User: The target is PTS fructose transporter subunit IIA from a Planctomycetota bacterium, and the binder is a 66-residue minibinder.

Target sequence: MRLIEIIGNDGVVPRLKAQTRDEALMELVNRLIENGRVNEEDREDLLMALLKRESLGATSIGHNVAIPHVKTPLANEFVGVLGRSRDGIDFAEGEDKVHLIILFFSPERAVSGHLRLLAHIGGILNHDGYVRLLLEAEGRNELVDLVRDAERMIFGEDPGPSGPPPDDQGDPVLA
Starting binder, the first parent: DKLIKMIIFELKEFAFDKDNKIFEKALNEVIKLAKGDFKDESERFKKIAEFLEKIEKEYEEIMKKQ

Here is the predicted structure of the unmutated complex.
Amino acid sequence: MRLIEIIGNDGVVPRLKAQTRDEALMELVNRLIENGRVNEEDREDLLMALLKRESLGATSIGHNVAIPHVKTPLANEFVGVLGRSRDGIDFAEGEDKVHLIILFFSPERAVSGHLRLLAHIGGILNHDGYVRLLLEAEGRNELVDLVRDAERMIFGEDPGPSGPPPDDQGDPVLA
Amino acid sequence: DKLIKMIIFELKEFAFDKDNKIFEKALNEVIKLAKGDFKDESERFKKIAEFLEKIEKEYEEIMKKQ
């Protein structure tokens, strides 16, 4: 199971409009709905589940990053979305603004898979080089490529083509 | 640090609620990895992820036999 597979090509919001945690959670859940990854009729229940999980302990992990997540019977598979904020989001009181958010829902029966995904995200997000690259990326395609490359570099196992995408002109270049 | 504490907290919830020796084993190993010496934090998380993948496979085998 790979983070890039959970997010998919359309699961990136390169410029979040939200200014607060609750706005960001809503914006990201709405993106999952738009992409057909979760049902519109489940919106309020999914948001409530995320907020209930946040109340047990904020999912901001430092370094301008948060990973809101929850196990739910409303998810039949792992689904996720990556959001980036240029201006930053007031995610938790008394903490620095969050600029990078990975939101995901886990199936209730995937206990160890859920924990393994958290560890995968931790490996990527505790690599200072990749966090900086993600924050500096031009758009969606570069963000997707960076996640794929980071996961490959840190966790290995797939000997596919590697290397940075040649994209510093705004328009995405797909490999 | 904060993400590792989150993983440990959630793993405790699974081990405690399920009363399952495999999750108790997993908790002990993750705590050991959290205290270990690592070159950088992404290596620590890589080892945690690799171990949890092994646990996932072991758990799936146990559930098939039930």

Structures and effects alike are computed, not measured: each effect comes from comparing the interface scores that a structure prediction model gives.

The first candidate carries p.Leu52Asn, in helix 3 of the binder. What does the mutation do?

Expert: Predicted binding is far weaker with p.Leu52Asn, so the parent stays as it is. In the parent, the binder's Leu52 packs against Leu115 and Arg116 of the target. With Asn52, the model no longer settles on a placement it trusts, so there are no new contacts to read. A likely reason is that a small polar side chain gives up the greasy contact Leu52 makes with Leu115.

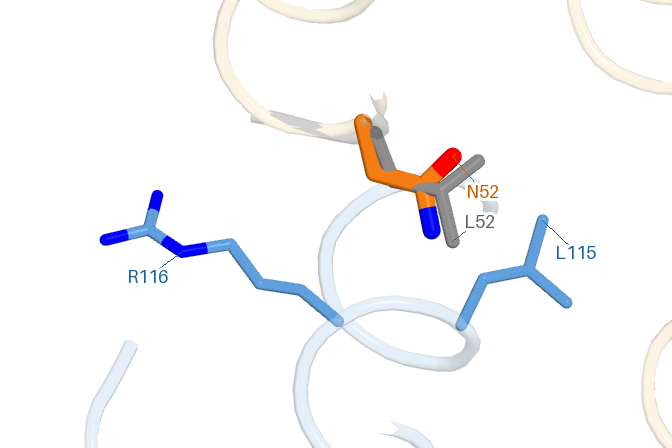
Close-up of p.Leu52Asn near target residues Leu115 and Arg116, with the old side chain in gray, the new one in orange and the target's residues in blue. The close-ups each come from a single predicted structure, whose polar contacts are dashed; a bond that most other predictions lack is treated as absent in the text.

User: The next candidate has three mutations: p.Phe14Trp in helix 1, and p.Ala49Ser and p.Glu56Thr in helix 3. How does it compare with the parent?

Expert: Computed binding goes down, and none of the three is carried forward. Trp14 still packs on the target's Lys71 and Val111, as Phe14 does. Ser49 gains a hydrogen bond to His120 and packs on Phe155, where Ala49 makes only slight contact. Thr56 keeps its packing on Ser112 but cannot form the salt bridge that Glu56 makes with Arg116. That lost charge pair may contribute, but the three changes arrive together and the cost can't be assigned to one.

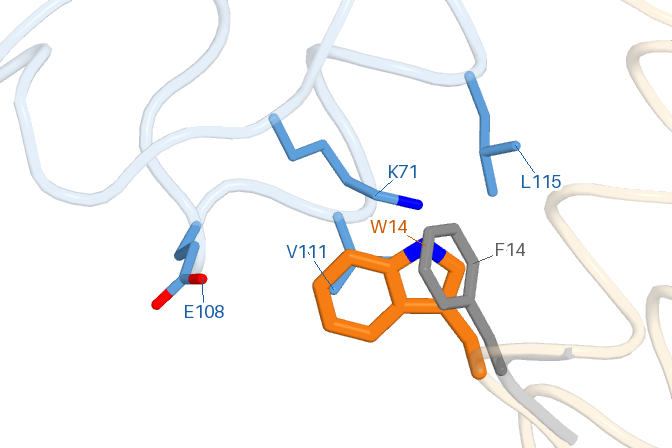
Close-up of p.Phe14Trp near target residues Lys71 and Val111.

User: What about p.Glu41His with p.Ala49Gln, both in helix 3?

Expert: Predicted affinity decreases, and the parent is unchanged. Glu41 packs on the target's Asn126, while His41 hardly reaches it. Gln49 looks busier than Ala49, with a hydrogen bond to His120 and packing against the same residue. Elsewhere, the binder's Glu10 loses its hydrogen bond to His114. The new contact at position 49 evidently doesn't make up for the rest, though the pair can't be separated.

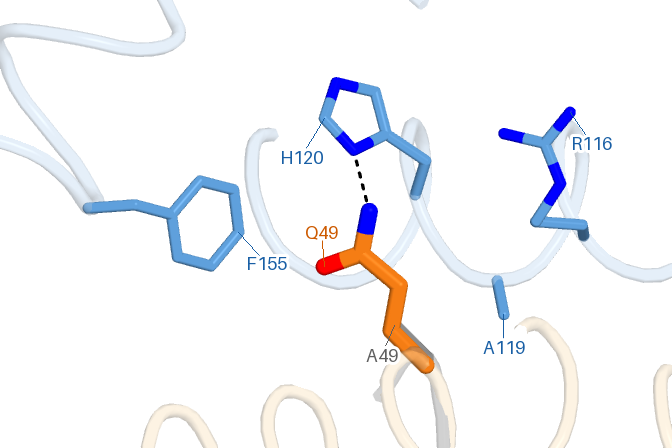
Close-up of p.Ala49Gln near target residues Arg116, Ala119, His120 and Phe155.

User: Now a candidate with p.Ile7Leu and p.Glu10Lys in helix 1, plus p.Glu41Asn in helix 3. Stronger or weaker?

Expert: The modelled interaction gets weaker, so the parent stands. Glu10 forms a salt bridge with the target's Arg53 and hydrogen bonds to His69 and His114. Lys10 brings a positive charge close to Arg53 instead, and packs on His114, Leu115 and Leu118. Leu7 trades Ile7's contact with Ala119 for one with Leu115 and keeps Leu118, while Asn41 still packs on Asn126. Like charges at position 10 are a plausible cause, but not an isolated one.

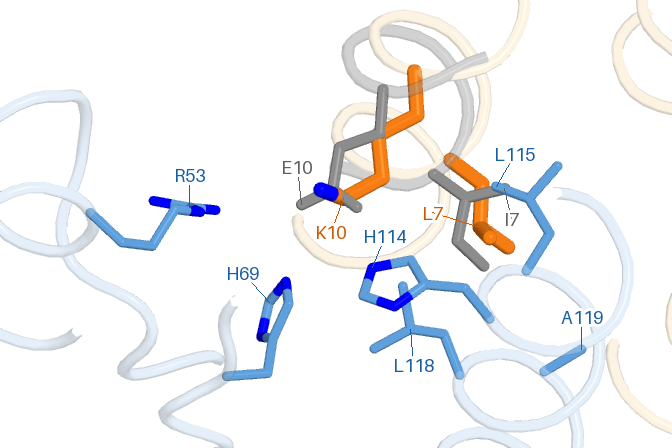
Close-up of p.Glu10Lys and p.Ile7Leu near target residues Arg53, His69, His114, Leu115, Leu118 and Ala119.

User: And p.Phe45Tyr alone, in helix 3?

Expert: Computed binding goes up, and Tyr45 joins the parent. Phe45 packs on Ala119, Gly122, Gly123 and Asn126 of the target. Tyr45 keeps all four contacts and adds a hydrogen bond to Asn126. The gain probably reflects an aromatic ring retained with a polar group added next to a polar neighbour. The binder's Glu41 loses its own packing on Asn126, apparently at no great cost.

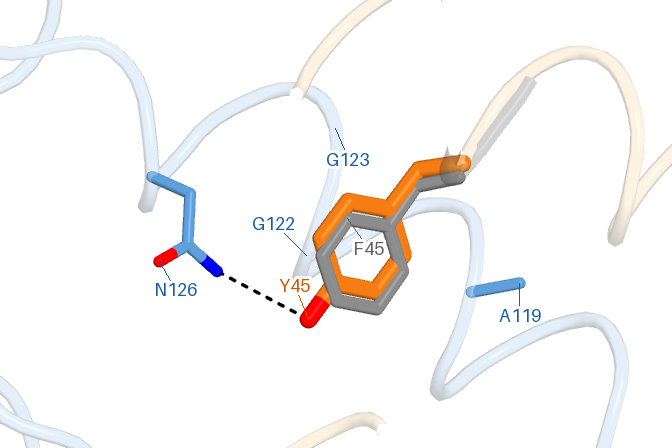
Close-up of p.Phe45Tyr near target residues Ala119, Gly122, Gly123 and Asn126.

User: With Tyr45 in the parent, how does p.Leu52Tyr fare?

Expert: Predicted binding is far weaker, so Leu52 remains. The listed contacts at this position don't explain it: Tyr52 packs on the target's Leu115 and Arg116, just as Leu52 does. The changes lie in helix 1, where Leu3 loses Ile67 and Leu118, and Ile7 loses Ala119. Perhaps the bulkier ring pushes that helix out of its best fit.

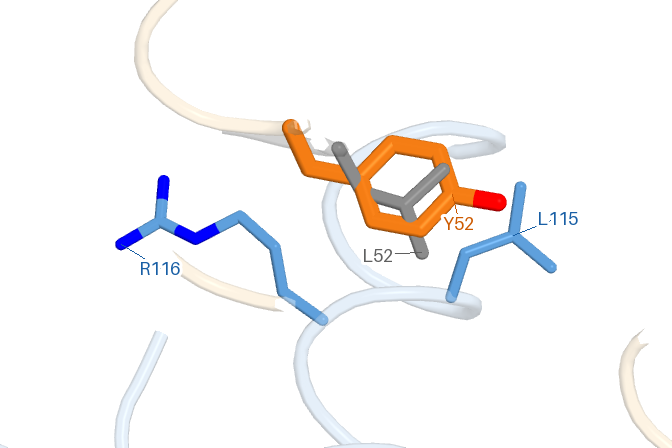
Close-up of p.Leu52Tyr near target residues Leu115 and Arg116.

User: Next come p.Asp1Asn at the loop before helix 1, and p.Tyr45Leu and p.Glu53Lys in helix 3. What is the result?

Expert: Predicted affinity falls, and the parent keeps its own residues at all three positions. Leu45 packs on the target's Gly123 and Asn126 but loses Ala119, Gly122 and the hydrogen bond to Asn126. Lys53 still packs on Arg116, now with a positive charge facing another. Asn1 makes no lasting contact, and Asp1 made little. Either the poorer contact at 45 or the charge at 53 could matter; this candidate doesn't tell them apart.

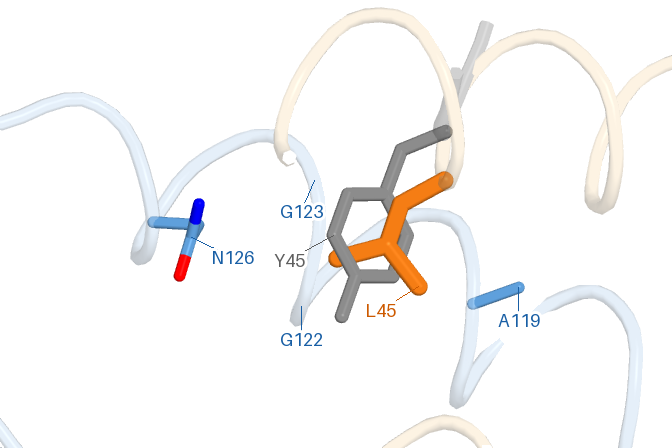
Close-up of p.Tyr45Leu near target residues Ala119, Gly122, Gly123 and Asn126.

User: Does p.Glu56Tyr, near the end of helix 3, help or hurt?

Expert: It hurts: computed binding goes down, and Glu56 stays in the parent. Glu56 packs on the target's Ser112 and forms a salt bridge with Arg116. Tyr56 keeps the first contact but not the second. Since this is a single mutation, the loss of the negative charge opposite Arg116 is a reasonable explanation.

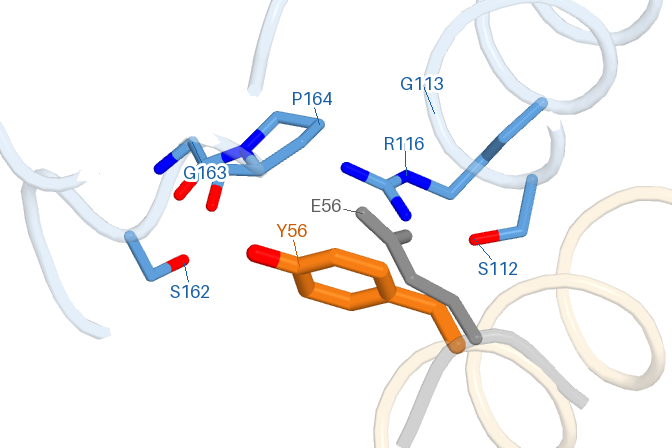
Close-up of p.Glu56Tyr near target residues Ser112, Gly113 and Arg116.

User: Now p.Lys2Met and p.Met6Gln in helix 1, together with p.Ala49Trp in helix 3. Where does that candidate land?

Expert: Below the parent, with a weaker modelled interaction, so nothing is carried over. Met2 still packs on the target's Ile61 but loses the salt bridge Lys2 makes with Glu95. Gln6 swaps Met6's packing on Thr59, Ile67 and His69 for a hydrogen bond to the backbone of Ala58. Trp49 does spread over Arg116, His120 and Phe155. Replacing greasy contact with a polar side chain at position 6 may be part of the loss, but the three mutations can't be untangled.

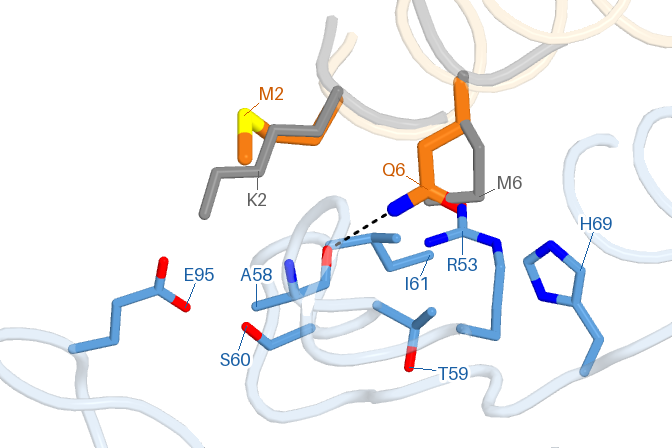
Close-up of p.Met6Gln and p.Lys2Met near target residues Ala58, Thr59, Ile61, His69 and Glu95.

User: What if position 2 alone changes, to p.Lys2Trp?

Expert: Predicted binding is weaker, and Lys2 stays. Trp2 still packs on the target's Ile61, while the salt bridge from Lys2 to Glu95 disappears. The lost charge pair is one candidate cause, and the bulk of the Trp side chain is another; this result alone doesn't choose between them.

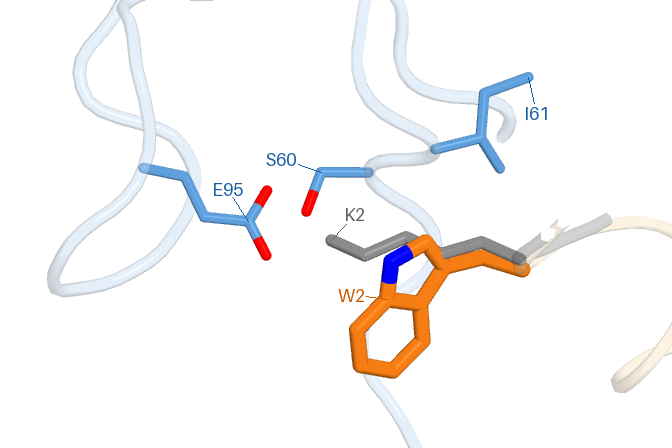
Close-up of p.Lys2Trp near target residues Ser60, Ile61 and Glu95.

User: Then how does p.Lys2Leu do at the same position?

Expert: Predicted affinity is about the same, so the parent isn't replaced. Like Trp2, Leu2 packs on the target's Ile61 and lacks the salt bridge to Glu95. Losing that bridge is therefore not enough to weaken the prediction, which makes Trp's size the likelier problem at this position.

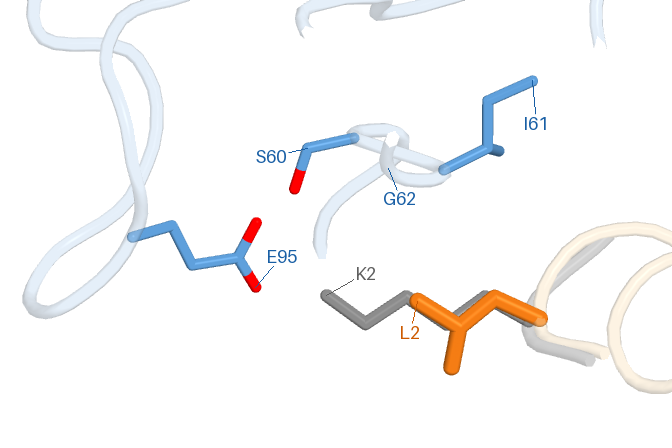
Close-up of p.Lys2Leu near target residues Ser60, Ile61 and Glu95.

User: The next candidate combines p.Glu10Arg and p.Phe14Leu in helix 1 with p.Leu52Gln in helix 3. What happens?

Expert: Computed binding goes down sharply, and the parent is kept. The model gives no dependable placement for the binder, so the new side chains have no contacts to compare. What is at stake is clear from the parent: Glu10 pairs with the target's Arg53 and hydrogen bonds to His69 and His114, Phe14 packs on Val111, and Leu52 packs on Leu115 and Arg116. Arg10 would set positive against positive at Arg53, a likely contributor, though the blame can't be divided.

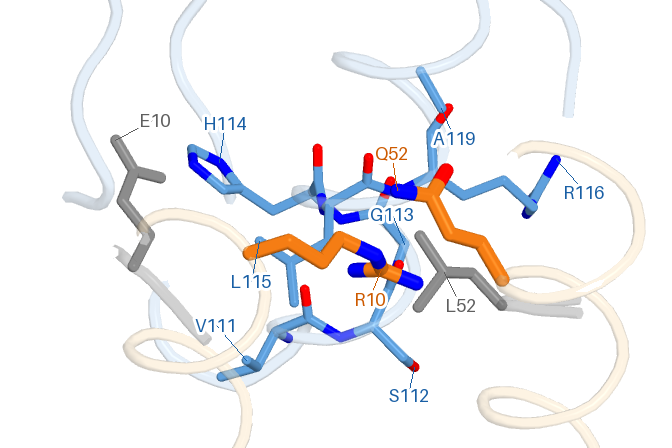
Close-up of p.Glu10Arg and p.Leu52Gln, laid onto the earlier design's pose, near target residues His114, Leu115 and Arg116.

User: Does p.Asp1Tyr, at the very start of the binder, make any difference?

Expert: Yes, predicted affinity decreases, and Asp1 stays. The contacts don't explain why. Asp1 only grazes the target's Asn126, and Tyr1 has no lasting contact with the target at all.

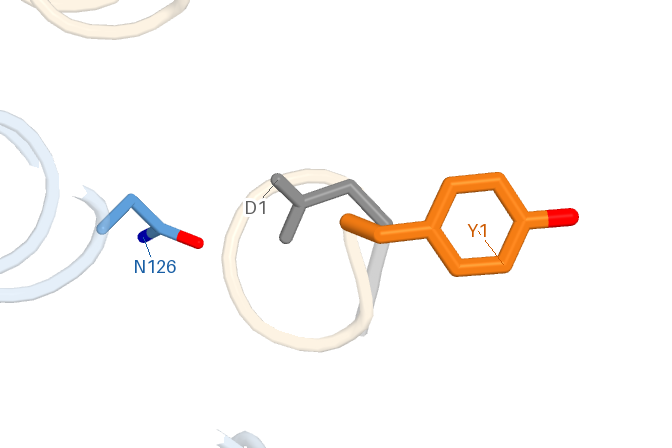
Close-up of p.Asp1Tyr near target residue Asn126.

User: How about p.Ile7His in helix 1 with p.Lys46Glu and p.Glu53Lys in helix 3?

Expert: The modelled interaction gets much weaker, and all three are dropped. Again the model finds no reliable pose. In the parent, Ile7 packs on Leu118 and Ala119 of the target, Lys46 on Ile154 and Phe155, and Glu53 on Arg116. Putting a polar His where Ile7 meets greasy residues probably doesn't help, but the two charge reversals come with it and no single culprit emerges.

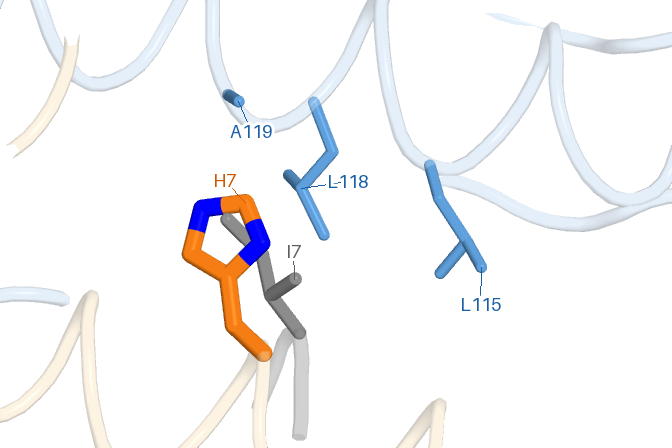
Close-up of p.Ile7His near target residues Leu115, Leu118 and Ala119.

User: And the single mutation p.Tyr45Lys?

Expert: Predicted binding is far weaker, so Tyr45 remains in the parent. Tyr45 packs on Ala119, Gly122, Gly123 and Asn126 of the target and hydrogen bonds to Asn126. With Lys45, no trustworthy pose is left to describe. A charged, flexible chain is presumably a poor substitute for a side chain that packs against this surface.

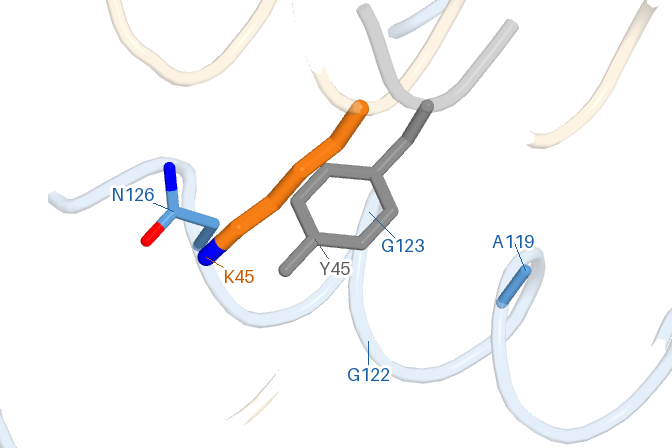
Close-up of p.Tyr45Lys near target residues Ala119, Gly122, Gly123 and Asn126.

User: Next, p.Glu10Tyr in helix 1 and p.Leu52Met in helix 3. Does this pair change the parent?

Expert: It does: predicted affinity rises, and both mutations are carried forward. Glu10's salt bridge with the target's Arg53 is gone, but Tyr10 hydrogen bonds to Arg53 and His69 and packs on His114, Leu115 and Leu118. Met52 keeps Leu52's contacts with Leu115 and Arg116. Tyr10 can probably serve both the polar and the greasy neighbours there, although the pair is tested only together.

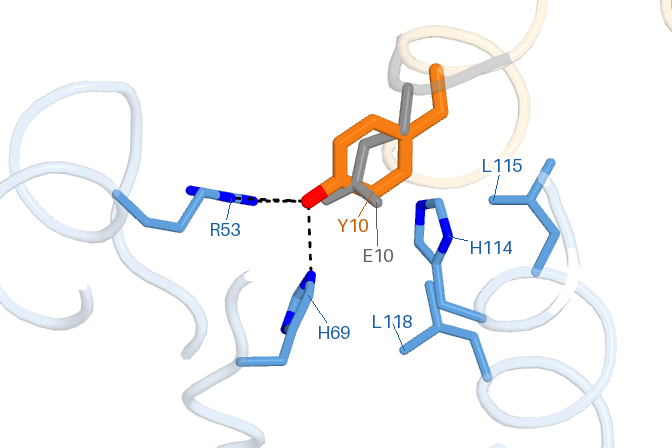
Close-up of p.Glu10Tyr near target residues Arg53, His69, His114, Leu115 and Leu118.

User: With Tyr10 and Met52 in place, what do p.Tyr45Leu and p.Tyr59Glu do, both in helix 3?

Expert: Computed binding goes up, and the parent takes both. In this parent, Tyr45 no longer shows its hydrogen bond to Asn126. Leu45 packs on the target's Gly122, Gly123 and Asn126, giving up only Ala119. Tyr59 packs on Val111, whereas Glu59 hydrogen bonds to both the side chain and the backbone of Ser112. Those polar contacts are a plausible source of the gain, but the share due to each mutation is unknown.

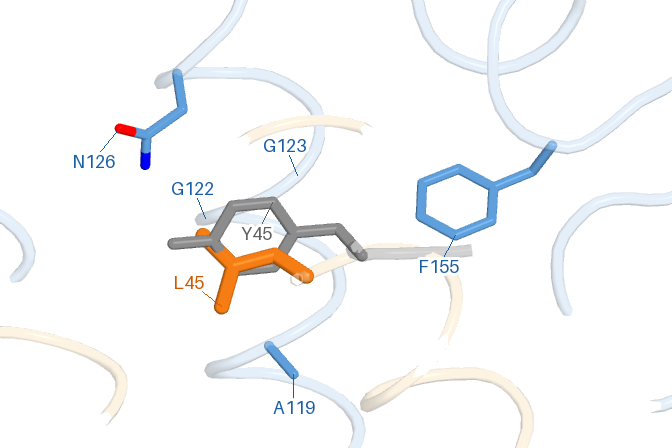
Close-up of p.Tyr45Leu near target residues Ala119, Gly122, Gly123 and Asn126.

User: Now p.Asp1Asn and p.Lys18Tyr, both in loops, with p.Phe23Tyr in helix 2. What is the outcome?

Expert: Predicted binding is stronger, and all three enter the parent. Lys18 has no lasting contact with the target, while Tyr18 packs on Val111. Tyr23 packs on Val111 as Phe23 does, and Asn1 just grazes Asn126. The added aromatic contact from Tyr18 is the clearest change, so it may account for much of the gain, but the mutations aren't tested apart.

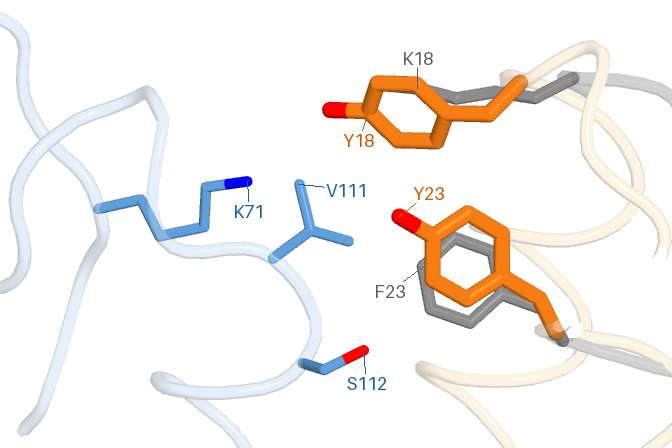
Close-up of p.Phe23Tyr and p.Lys18Tyr near target residues Lys71, Val111 and Ser112.

User: Which design is best overall, and what does it teach about this target?

Expert: The best is the last parent, carrying Asn1, Tyr10, Tyr18, Tyr23, Leu45, Met52 and Glu59. Its predicted binding is far stronger than the starting design's.

Final binder: NKLIKMIIFYLKEFAFDYDNKIYEKALNEVIKLAKGDFKDESERLKKIAEFMEKIEKEEEEIMKKQ

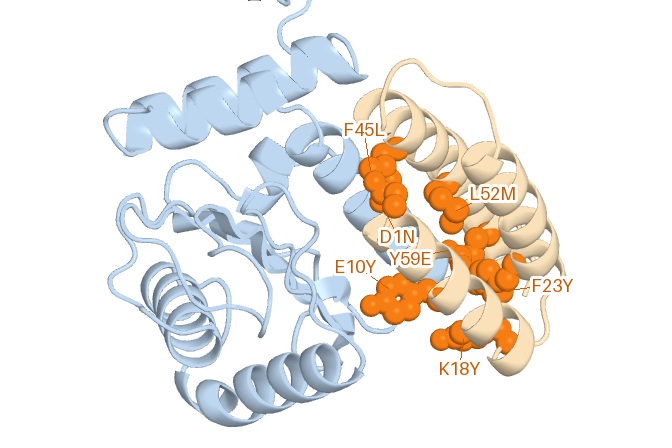
The whole final complex, with the target in pale blue, the binder in pale orange and the side chains that differ from the start as orange spheres.

The predictions favor a binder that lays helices 1 and 3 on the target's greasy patch around Leu115, Leu118, Ala119 and Gly122. From helix 1, Leu3, Ile7 and Leu11 supply medium-sized greasy side chains. Position 52 wants the same kind: Leu and Met do well, while Asn or Tyr alone costs a great deal. Position 45 accepts Phe, Tyr or Leu, with Leu's value depending on the company it keeps, but not Lys.

Around the patch, polar partners matter. Position 10 faces Arg53 and His69, where Tyr appears in the best design and both candidates with a positive charge do worse, though always alongside other mutations. Glu56 is worth keeping opposite Arg116, and Glu59 suits Ser112. Near Val111, aromatic side chains at 14, 18 and 23 fit well. Position 2 tolerates Lys or Leu.

What to avoid, on these predictions, is Lys at 45, polar or bulky aromatic side chains at 52, Trp at 2, and Tyr at 1, the last for no visible reason. Extra contacts are no guarantee either: Ser, Gln and Trp at position 49 all reach more of the target than Ala49, yet every candidate carrying one is predicted to bind more weakly, always with other mutations present.